A minibinder against a Nitrososphaerota nucleotidyltransferase domain protein

The starting design is a 66-residue minibinder that lays its first strand along an exposed strand of the target, a nucleotidyltransferase domain-containing protein from Nitrososphaerota.

Target: MSEEPSIRSRRIAEKLVENLLKVFGENLVSVALFGSAARGEAREDSDIDLLIVIEGLPKDRFERYELFREAEERLGDEAFRISPILKTPEEASRITPLYLDLVEDSIILYDKGGFMRGILERLRKRLKELGAKRVRSGKCWYWILKPDLKFGEVIEIE

Starting design: DEEEEEEIIEEIIKEIFKEIEDGKQHLVYFFPEGSKNRYRAIISRKNGKKKAEIYRNGKLIRVLKQ

Co-folded model of the target and the binder:
């Protein structure tokens, strides 16, 4: 029987977490699934969007991917659709517009000390303070934020 | 497809234009299905005139006025 694409994406992501733990050990801080797979909306050709937080990553983005590749290679062909975003804990602590896609729908697959959960909870509180609203309109969803608040300044740094 | 994404966003902005109060400004982030592009808009109304400045991936791509 064919497996539903979002369920398959989550299963693949869970296997990747096991591999990341083997490769990075105590340096693995957090893994969060987001995007269509996290919302239960994945198609067969959808990416598996992952925010992966690892201590000690080099600043060079290509070197980060090389380190990540070992965990990815152990998945074989299933890794083809993995779309990782690799951050250090310091980088991950800076909230960007990406986090609006995570705050309501992400599935946290691994979270050392509640690192990512704490970040998303702070964002959730800030959005509530702003009176922010999330709306679905056909093939698009959006967040309406009110201007003139400090949260807008953080997002604009990006 | 960026043209399709922009059309969807513009339709949403037209609906937001109907609701925005004079003297107000909204920051809106859009997430079209299947898109890897990051969209935001600054939507405002001043002296009855409505404006939306639409950004894709940090670059201004369109200004709508009503």
């Amino acid at each position: 029987m064919s497996e539903e694409p979002s369920i398959r994406s989550r299963r693949i992501a869970e296997k990747l977490v096991e591999n990341l733990l083997k490769v990075f050990g105590e340096n693995l801080v957090s893994v969060a699934l987001f995007g269509s797979a996290a919302r239960g909306e994945a198609r067969e050709d959808s990416d598996i969007d992952l925010l992966i937080v690892i201590e000690g990553l080099p600043k060079d983005r290509f070197e980060r991917y090389e380190l990540f590749r070992e965990a990815e290679e152990r998945l074989g062909d299933e890794a083809f659709r993995i779309s990782p975003i690799l951050k250090t804990p310091e980088e991950a602590s800076r909230i960007t517009p990406l986090y609006l896609d995570l705050v309501e729908d992400s599935i946290i697959l691994y979270d050392k000390g509640g690192f990512m959960r704490g970040i998303l909870e702070r964002l959730r509180k800030r959005l509530k303070e702003l009176g922010a609203k999330r709306v679905r309109s056909g093939k698009c969803w959006y967040w309406i934020l009110k201007p003139d608040l400090k949260f807008g300044e953080v997002i604009e740094i990006e | 497809d960026e043209e399709e994404e922009e059309e969807i966003i513009e339709e949403i902005i037209k609906e937001i234009f109907k609701e925005i109060e004079d003297g107000k400004q909204h920051l809106v982030y859009f997430f079209p299905e299947g898109s890897k592009n990051r969209y935001r808009a600054i939507i405002s109304r001043k002296n009855g005139k409505k404006k939306a400045e639409i950004y894709r991936n940090g670059k201004l791509i369109r200004v709508l006025k009503q």

Binder Leu27, Tyr29, Phe31 and Glu33 form backbone hydrogen bonds with target Leu145, Trp143, Trp141 and Lys139. The binder's first helix covers target Cys140 and Tyr142, while binder Lys36 forms salt bridges with target Asp47 and Asp49. Every structure here, and every gain, loss or tie, is computed rather than measured.

Round 1 makes the changes I16L and L27F. Binder Ile16 only grazes target Tyr142 and Ile144, and Leu27 rests against target Leu145. Predicted affinity is higher, and this becomes the working design. Leu16 settles against target Tyr142, Phe27 keeps its backbone bond and meets target Asp148, and binder Tyr29 gains target Asp148 and Phe151. Closer packing probably helps, though either change could be responsible.

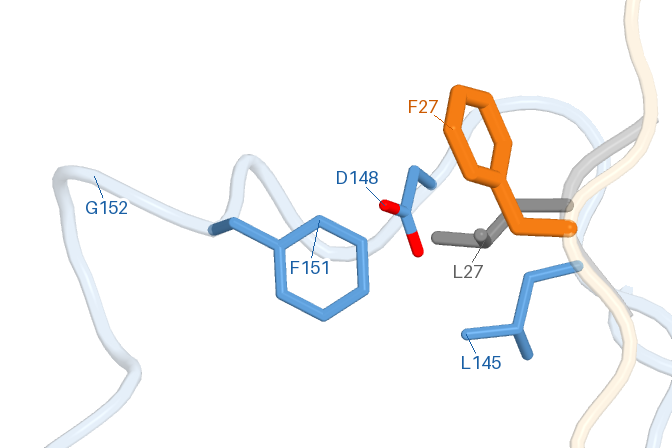
L27F, with the old side chain gray, the new one orange, and target Leu145, Asp148, Phe151 and Gly152 blue. Here and below, any dashes link polar atoms that lie close in one sampled model; only those that persist from model to model count as bonds in the text.

Round 2 tries E4M and I12A in the helix. Glu4 has no steady partner, whereas Ile12 covers target Ser137, Cys140 and Tyr142. Computed binding drops sharply, and both are discarded. Met4 finds no partner either, and Ala12 retains only target Tyr142, so lost nonpolar cover at position 12 is the likelier cause.

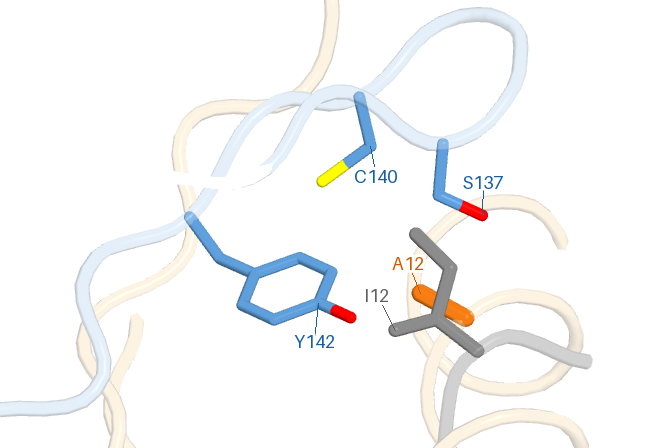
I12A beside target Ser137, Cys140 and Tyr142.

Round 3 makes K24Y, replacing a lysine with no lasting target contact. The result is predicted to bind better and is kept. Tyr24 lies against target Asp148 and Lys150, and its neighbours Gly23 and Gln25 gain backbone bonds to target Phe151 and Leu149. The ring seems to steady this target loop, extending the backbone pairing.

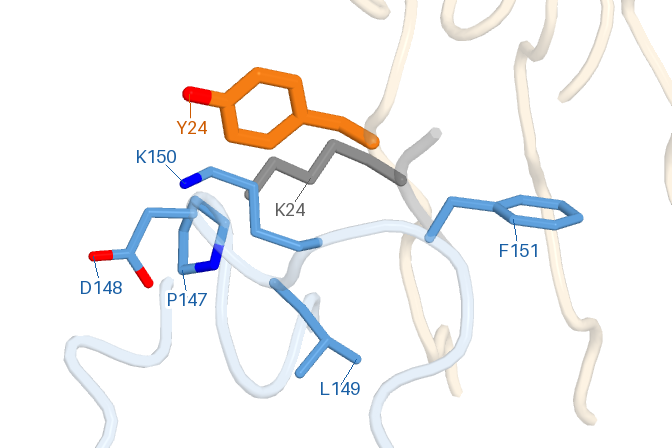
K24Y with the target loop from Pro147 to Phe151.

Round 4 pairs E33W with R38W. Glu33 touches target Lys139 and forms a salt bridge with target Arg43; Arg38 has no steady contact. This is a poorer predicted binder, so neither stays. Trp33 spreads across target Glu41, Arg136 and Lys139 through Trp141, and Trp38 reaches target Pro97. However, the Glu33 salt bridge disappears, as does that between binder Lys36 and target Asp49, which may outweigh the added packing.

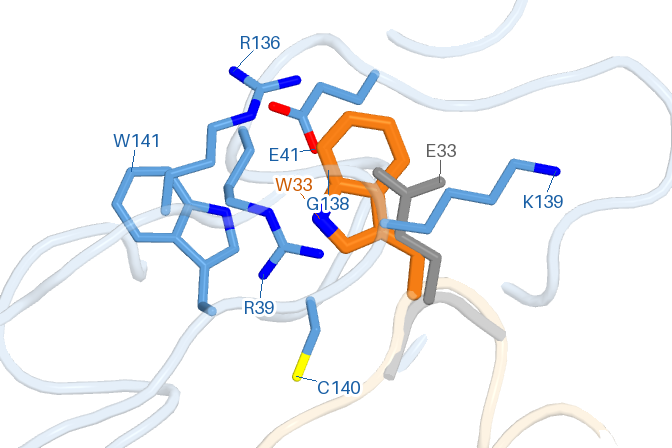
E33W among target Glu41, Arg136, Lys139, Cys140 and Trp141.

Round 5 combines H26W and R38I. His26 sits against target Ile144 and Pro147, while Arg38 is still unengaged. Computed binding goes up, and both join the working design. Trp26 keeps those partners and adds a hydrogen bond to the Pro147 backbone, Ile38 meets target Pro97 and Leu98, and binder Tyr24 gains a hydrogen bond to target Lys150. Both new side chains plausibly bury nonpolar surface, but their contributions cannot be separated.

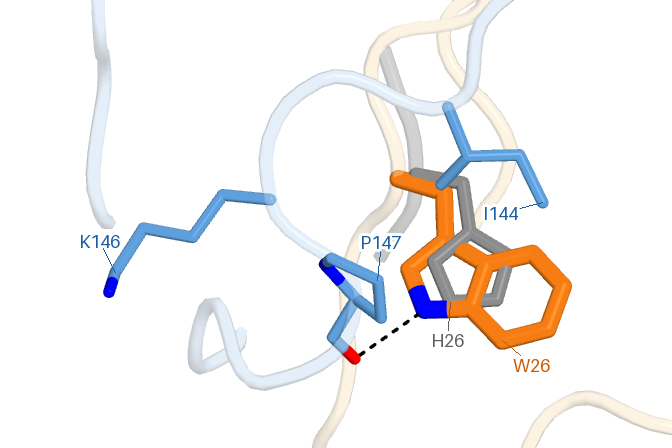
H26W near target Ile144, Lys146 and Pro147.

Round 6 tests I8R, where the isoleucine just brushes target Lys139 and Cys140. Predicted affinity is about the same, and Ile8 stays. Arginine contacts both more fully, to no evident benefit, suggesting a tolerant position at the rim.

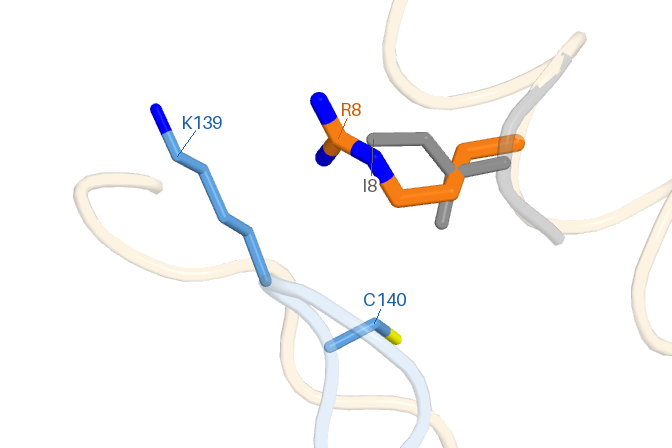
I8R beside target Lys139 and Cys140.

Round 7 brings Y24F and P32E. Tyr24 lies on target Asp148 and Lys150, hydrogen bonding to the latter, and Pro32 touches target Cys140. Computed binding holds roughly level, and neither is adopted. Both replacements keep their packing partners, although Phe24 loses the hydrogen bond. The ring therefore appears to matter more than its hydroxyl.

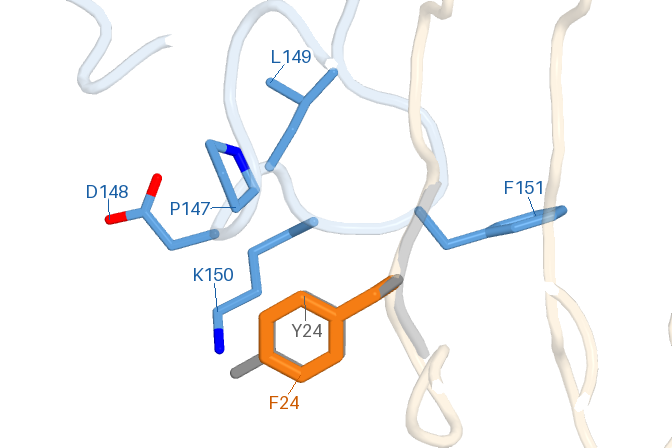
Y24F against target Pro147 through Phe151.

Round 8 makes W26F and K46V. Trp26 contacts target Ile144 and Pro147, and Lys46, on the binder's second strand, leans on target Phe151. The variant is predicted to bind about equally well, leaving the working design unchanged. Packing survives at both sites. Hydrogen bonds from binder positions 24 and 26 go, perhaps offset by new contacts from Gln25 to target Leu149 and Lys150.

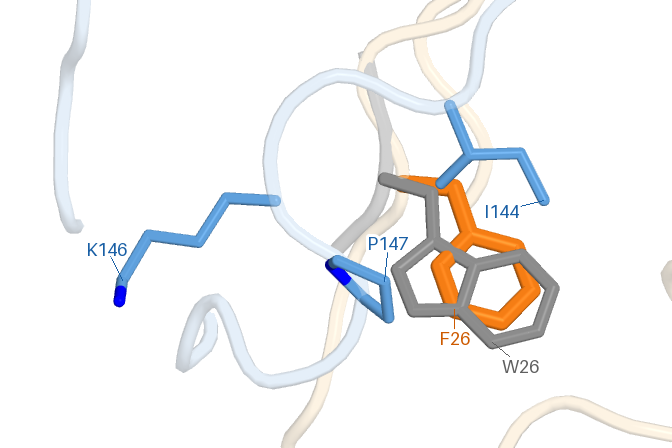
W26F near target Ile144, Lys146 and Pro147.

Round 9 tries L16I and Y24Q. Leu16 rests on target Tyr142, and Tyr24 on target Asp148 and Lys150. Predicted affinity is far lower, and the pair is dropped. Ile16 hardly reaches Tyr142, Gln24 only skims the target loop, and binder Glu33 loses a salt bridge to target Arg136. A flexible amide probably substitutes poorly for a flat ring, though looser helix packing may share the blame.

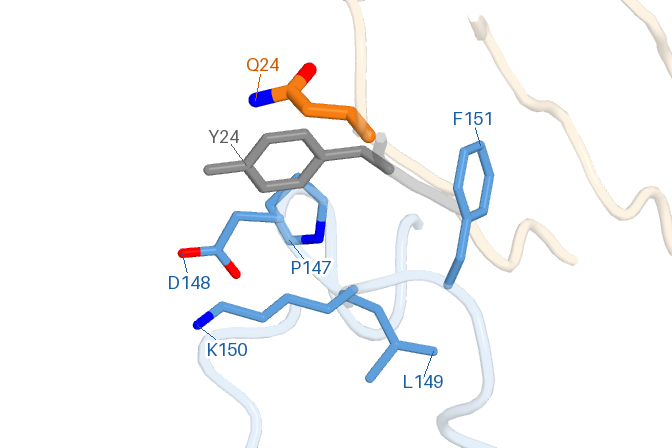
Y24Q with target Pro147 through Phe151.

Round 10 introduces E4D and Q25A. Glu4 grazes target Lys139, while Gln25 pairs with the backbone of target Leu149 and uses its side chain to bond to the backbone of target Glu153. By the model, the variant is less likely to bind, and it is set aside. Neither new residue holds a contact, and binder Tyr24 loses its partners too. Gln25 may help position the target loop for its neighbour.

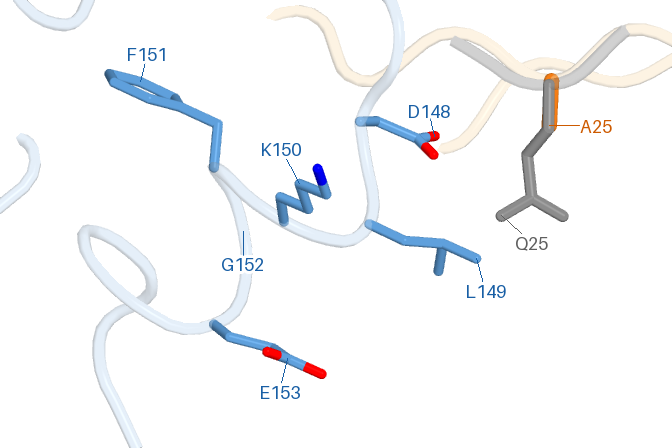
Q25A alongside target Asp148 through Glu153.

Round 11 tests F27L and K46L. By now Phe27 nestles among target Leu145, Leu149, Val154 and Ile155, and Lys46 still touches target Phe151. Computed binding is essentially unchanged, so the working design stands. Leu27 keeps the backbone bond and target Leu145 and Ile155, and Leu46 keeps target Phe151. A somewhat smaller hydrophobic residue apparently suffices at position 27.

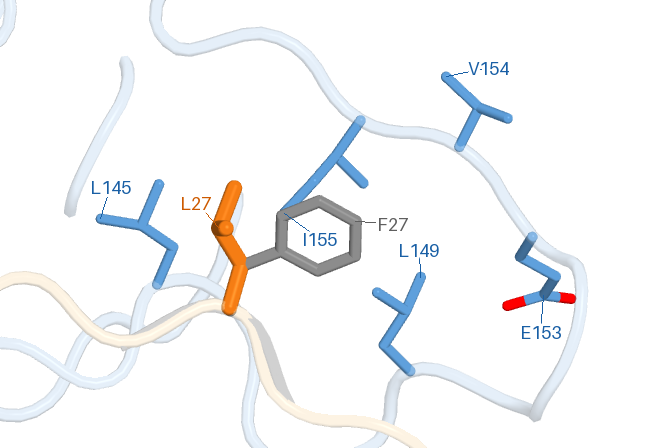
F27L among target Leu145, Leu149, Val154 and Ile155.

Round 12 combines Q25M and F27Y. Gln25 bonds to target Leu149 and Glu153, and Phe27 occupies the same hydrophobic cluster. Predicted affinity hardly moves, and neither is retained. Met25 loses the Glu153 bond but preserves the backbone pairing and touches target Phe151, while Tyr27 keeps all its partners except target Val154. Packing may be able to replace glutamine's side-chain bond.

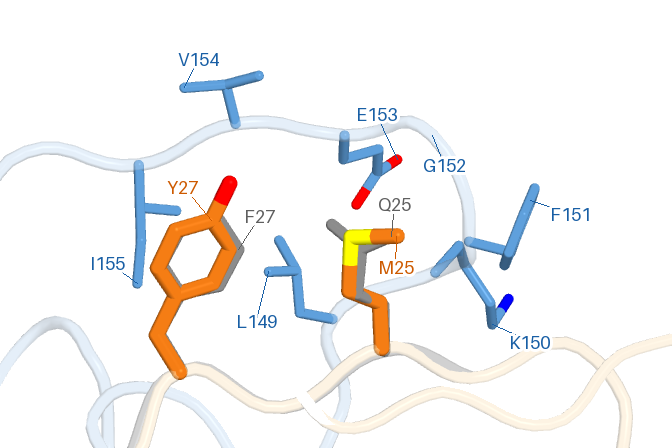
F27Y and Q25M with target Leu149 through Ile155.

Round 13 makes I12V, shortening the side chain over target Ser137, Cys140 and Tyr142. It is a comparable predicted binder, and Ile12 remains. Val12 contacts only Tyr142, just as alanine did, so these contacts do not explain the contrast with round 2. Valine's extra bulk may matter, or E4M may have contributed there.

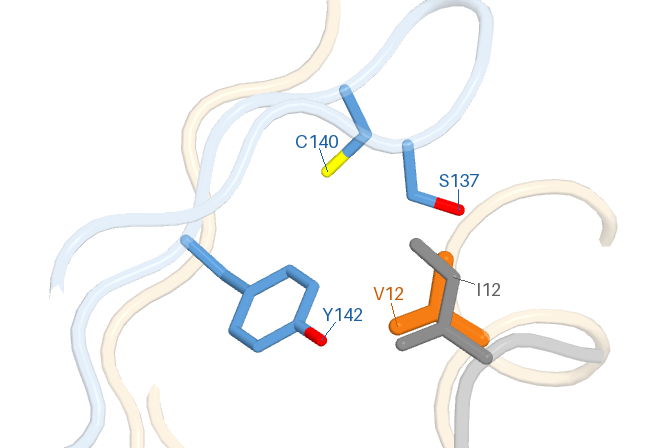
I12V beside target Ser137, Cys140 and Tyr142.

Round 14 pairs Y24P with F31M. Tyr24 holds target Asp148 and Lys150, and Phe31 lies against target Leu100, Asp101 and Trp141. The variant is predicted to bind much worse and is rejected. Pro24 has no lasting contact, and binder Gly23 and Gln25 lose their backbone bonds, consistent with proline's poor fit in strands. Met31 keeps its backbone bond but now lies against target Leu100 and Trp143; its share of the loss is unknown.

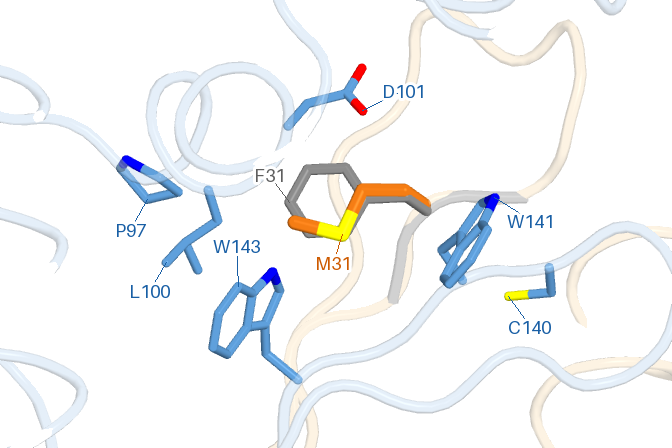
F31M near target Leu100, Asp101, Trp141 and Trp143.

Round 15 reverses a charge with E33K. Glu33 bonds to the backbone of target Lys139 and forms a salt bridge with target Arg136, but also sits near target Glu41. Computed binding stays about level, and Glu33 is retained. Lys33 keeps the backbone bond and now has Arg136 as a like-charged neighbour. This mixed patch seems to prefer neither sign.

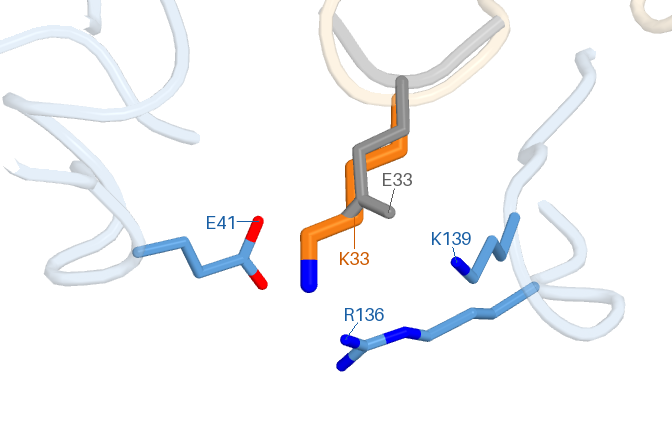
E33K with target Glu41, Arg136 and Lys139.

Round 16 tries Q25R and I38V. Gln25 bonds to target Leu149 and Glu153, and Ile38 covers target Pro97 and Leu98. Predicted affinity is lower, so neither is carried forward. Arg25 makes no steady contact, binder Gly23 and Tyr24 lose contacts with the target loop, and Val38 scarcely reaches Pro97. Either the loosened loop or the shorter side chain could account for the decline.

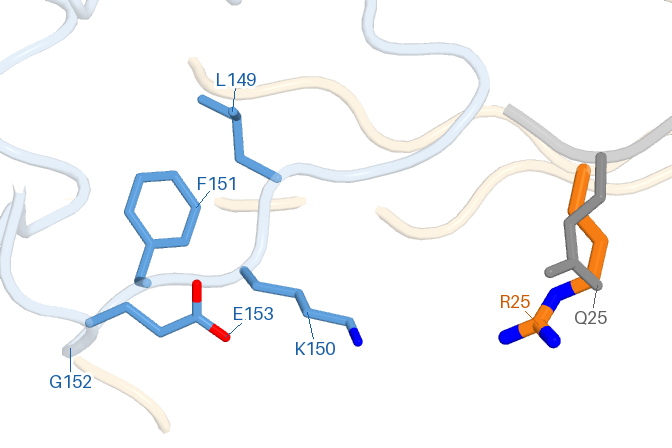
Q25R alongside target Leu149 through Glu153.

The best design overall is the working design from round 5, carrying I16L, K24Y, H26W, L27F and R38I. Its predicted affinity is far higher than the starting design's, and its interface is modelled with confidence.

Final design: DEEEEEEIIEEIIKELFKEIEDGYQWFVYFFPEGSKNIYRAIISRKNGKKKAEIYRNGKLIRVLKQ

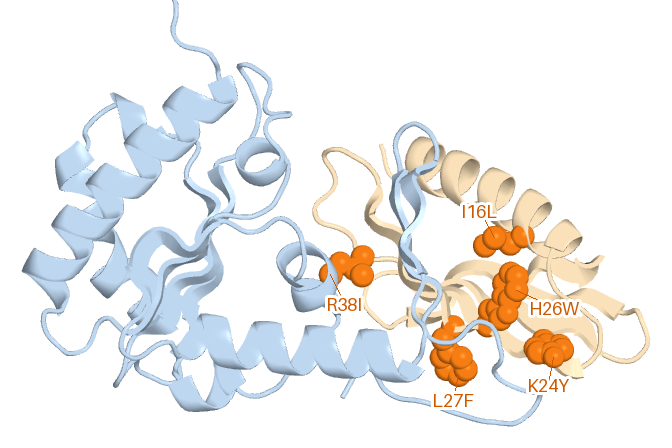
The final complex, with the target pale blue, the binder pale orange and the changed side chains as orange spheres.

The predictions favor a binder strand, running from position 23 into the loop at 33, that pairs with the target backbone between Lys139 and Phe151. The clearest preference is an aromatic ring at binder position 24, followed by glutamine or methionine at 25. Tryptophan or phenylalanine suits 26, and leucine or an aromatic suits 27. Binder Val28 through Phe31 supply the hydrophobic middle and Lys36 meets an acidic patch, though none was varied alone. Around this strand, the favored designs have isoleucine or valine at 12, leucine at 16 and isoleucine at 38, while 8, 32 and 46 look tolerant and 33 accepts either charge.

The predictions argue against alanine at 12, glutamine or proline at 24, alanine or arginine at 25, and tryptophans at 33 and 38, with the caution that each came alongside another change. The most recurrent warning sign is a loosened hold on the target loop from Asp148 to Phe151.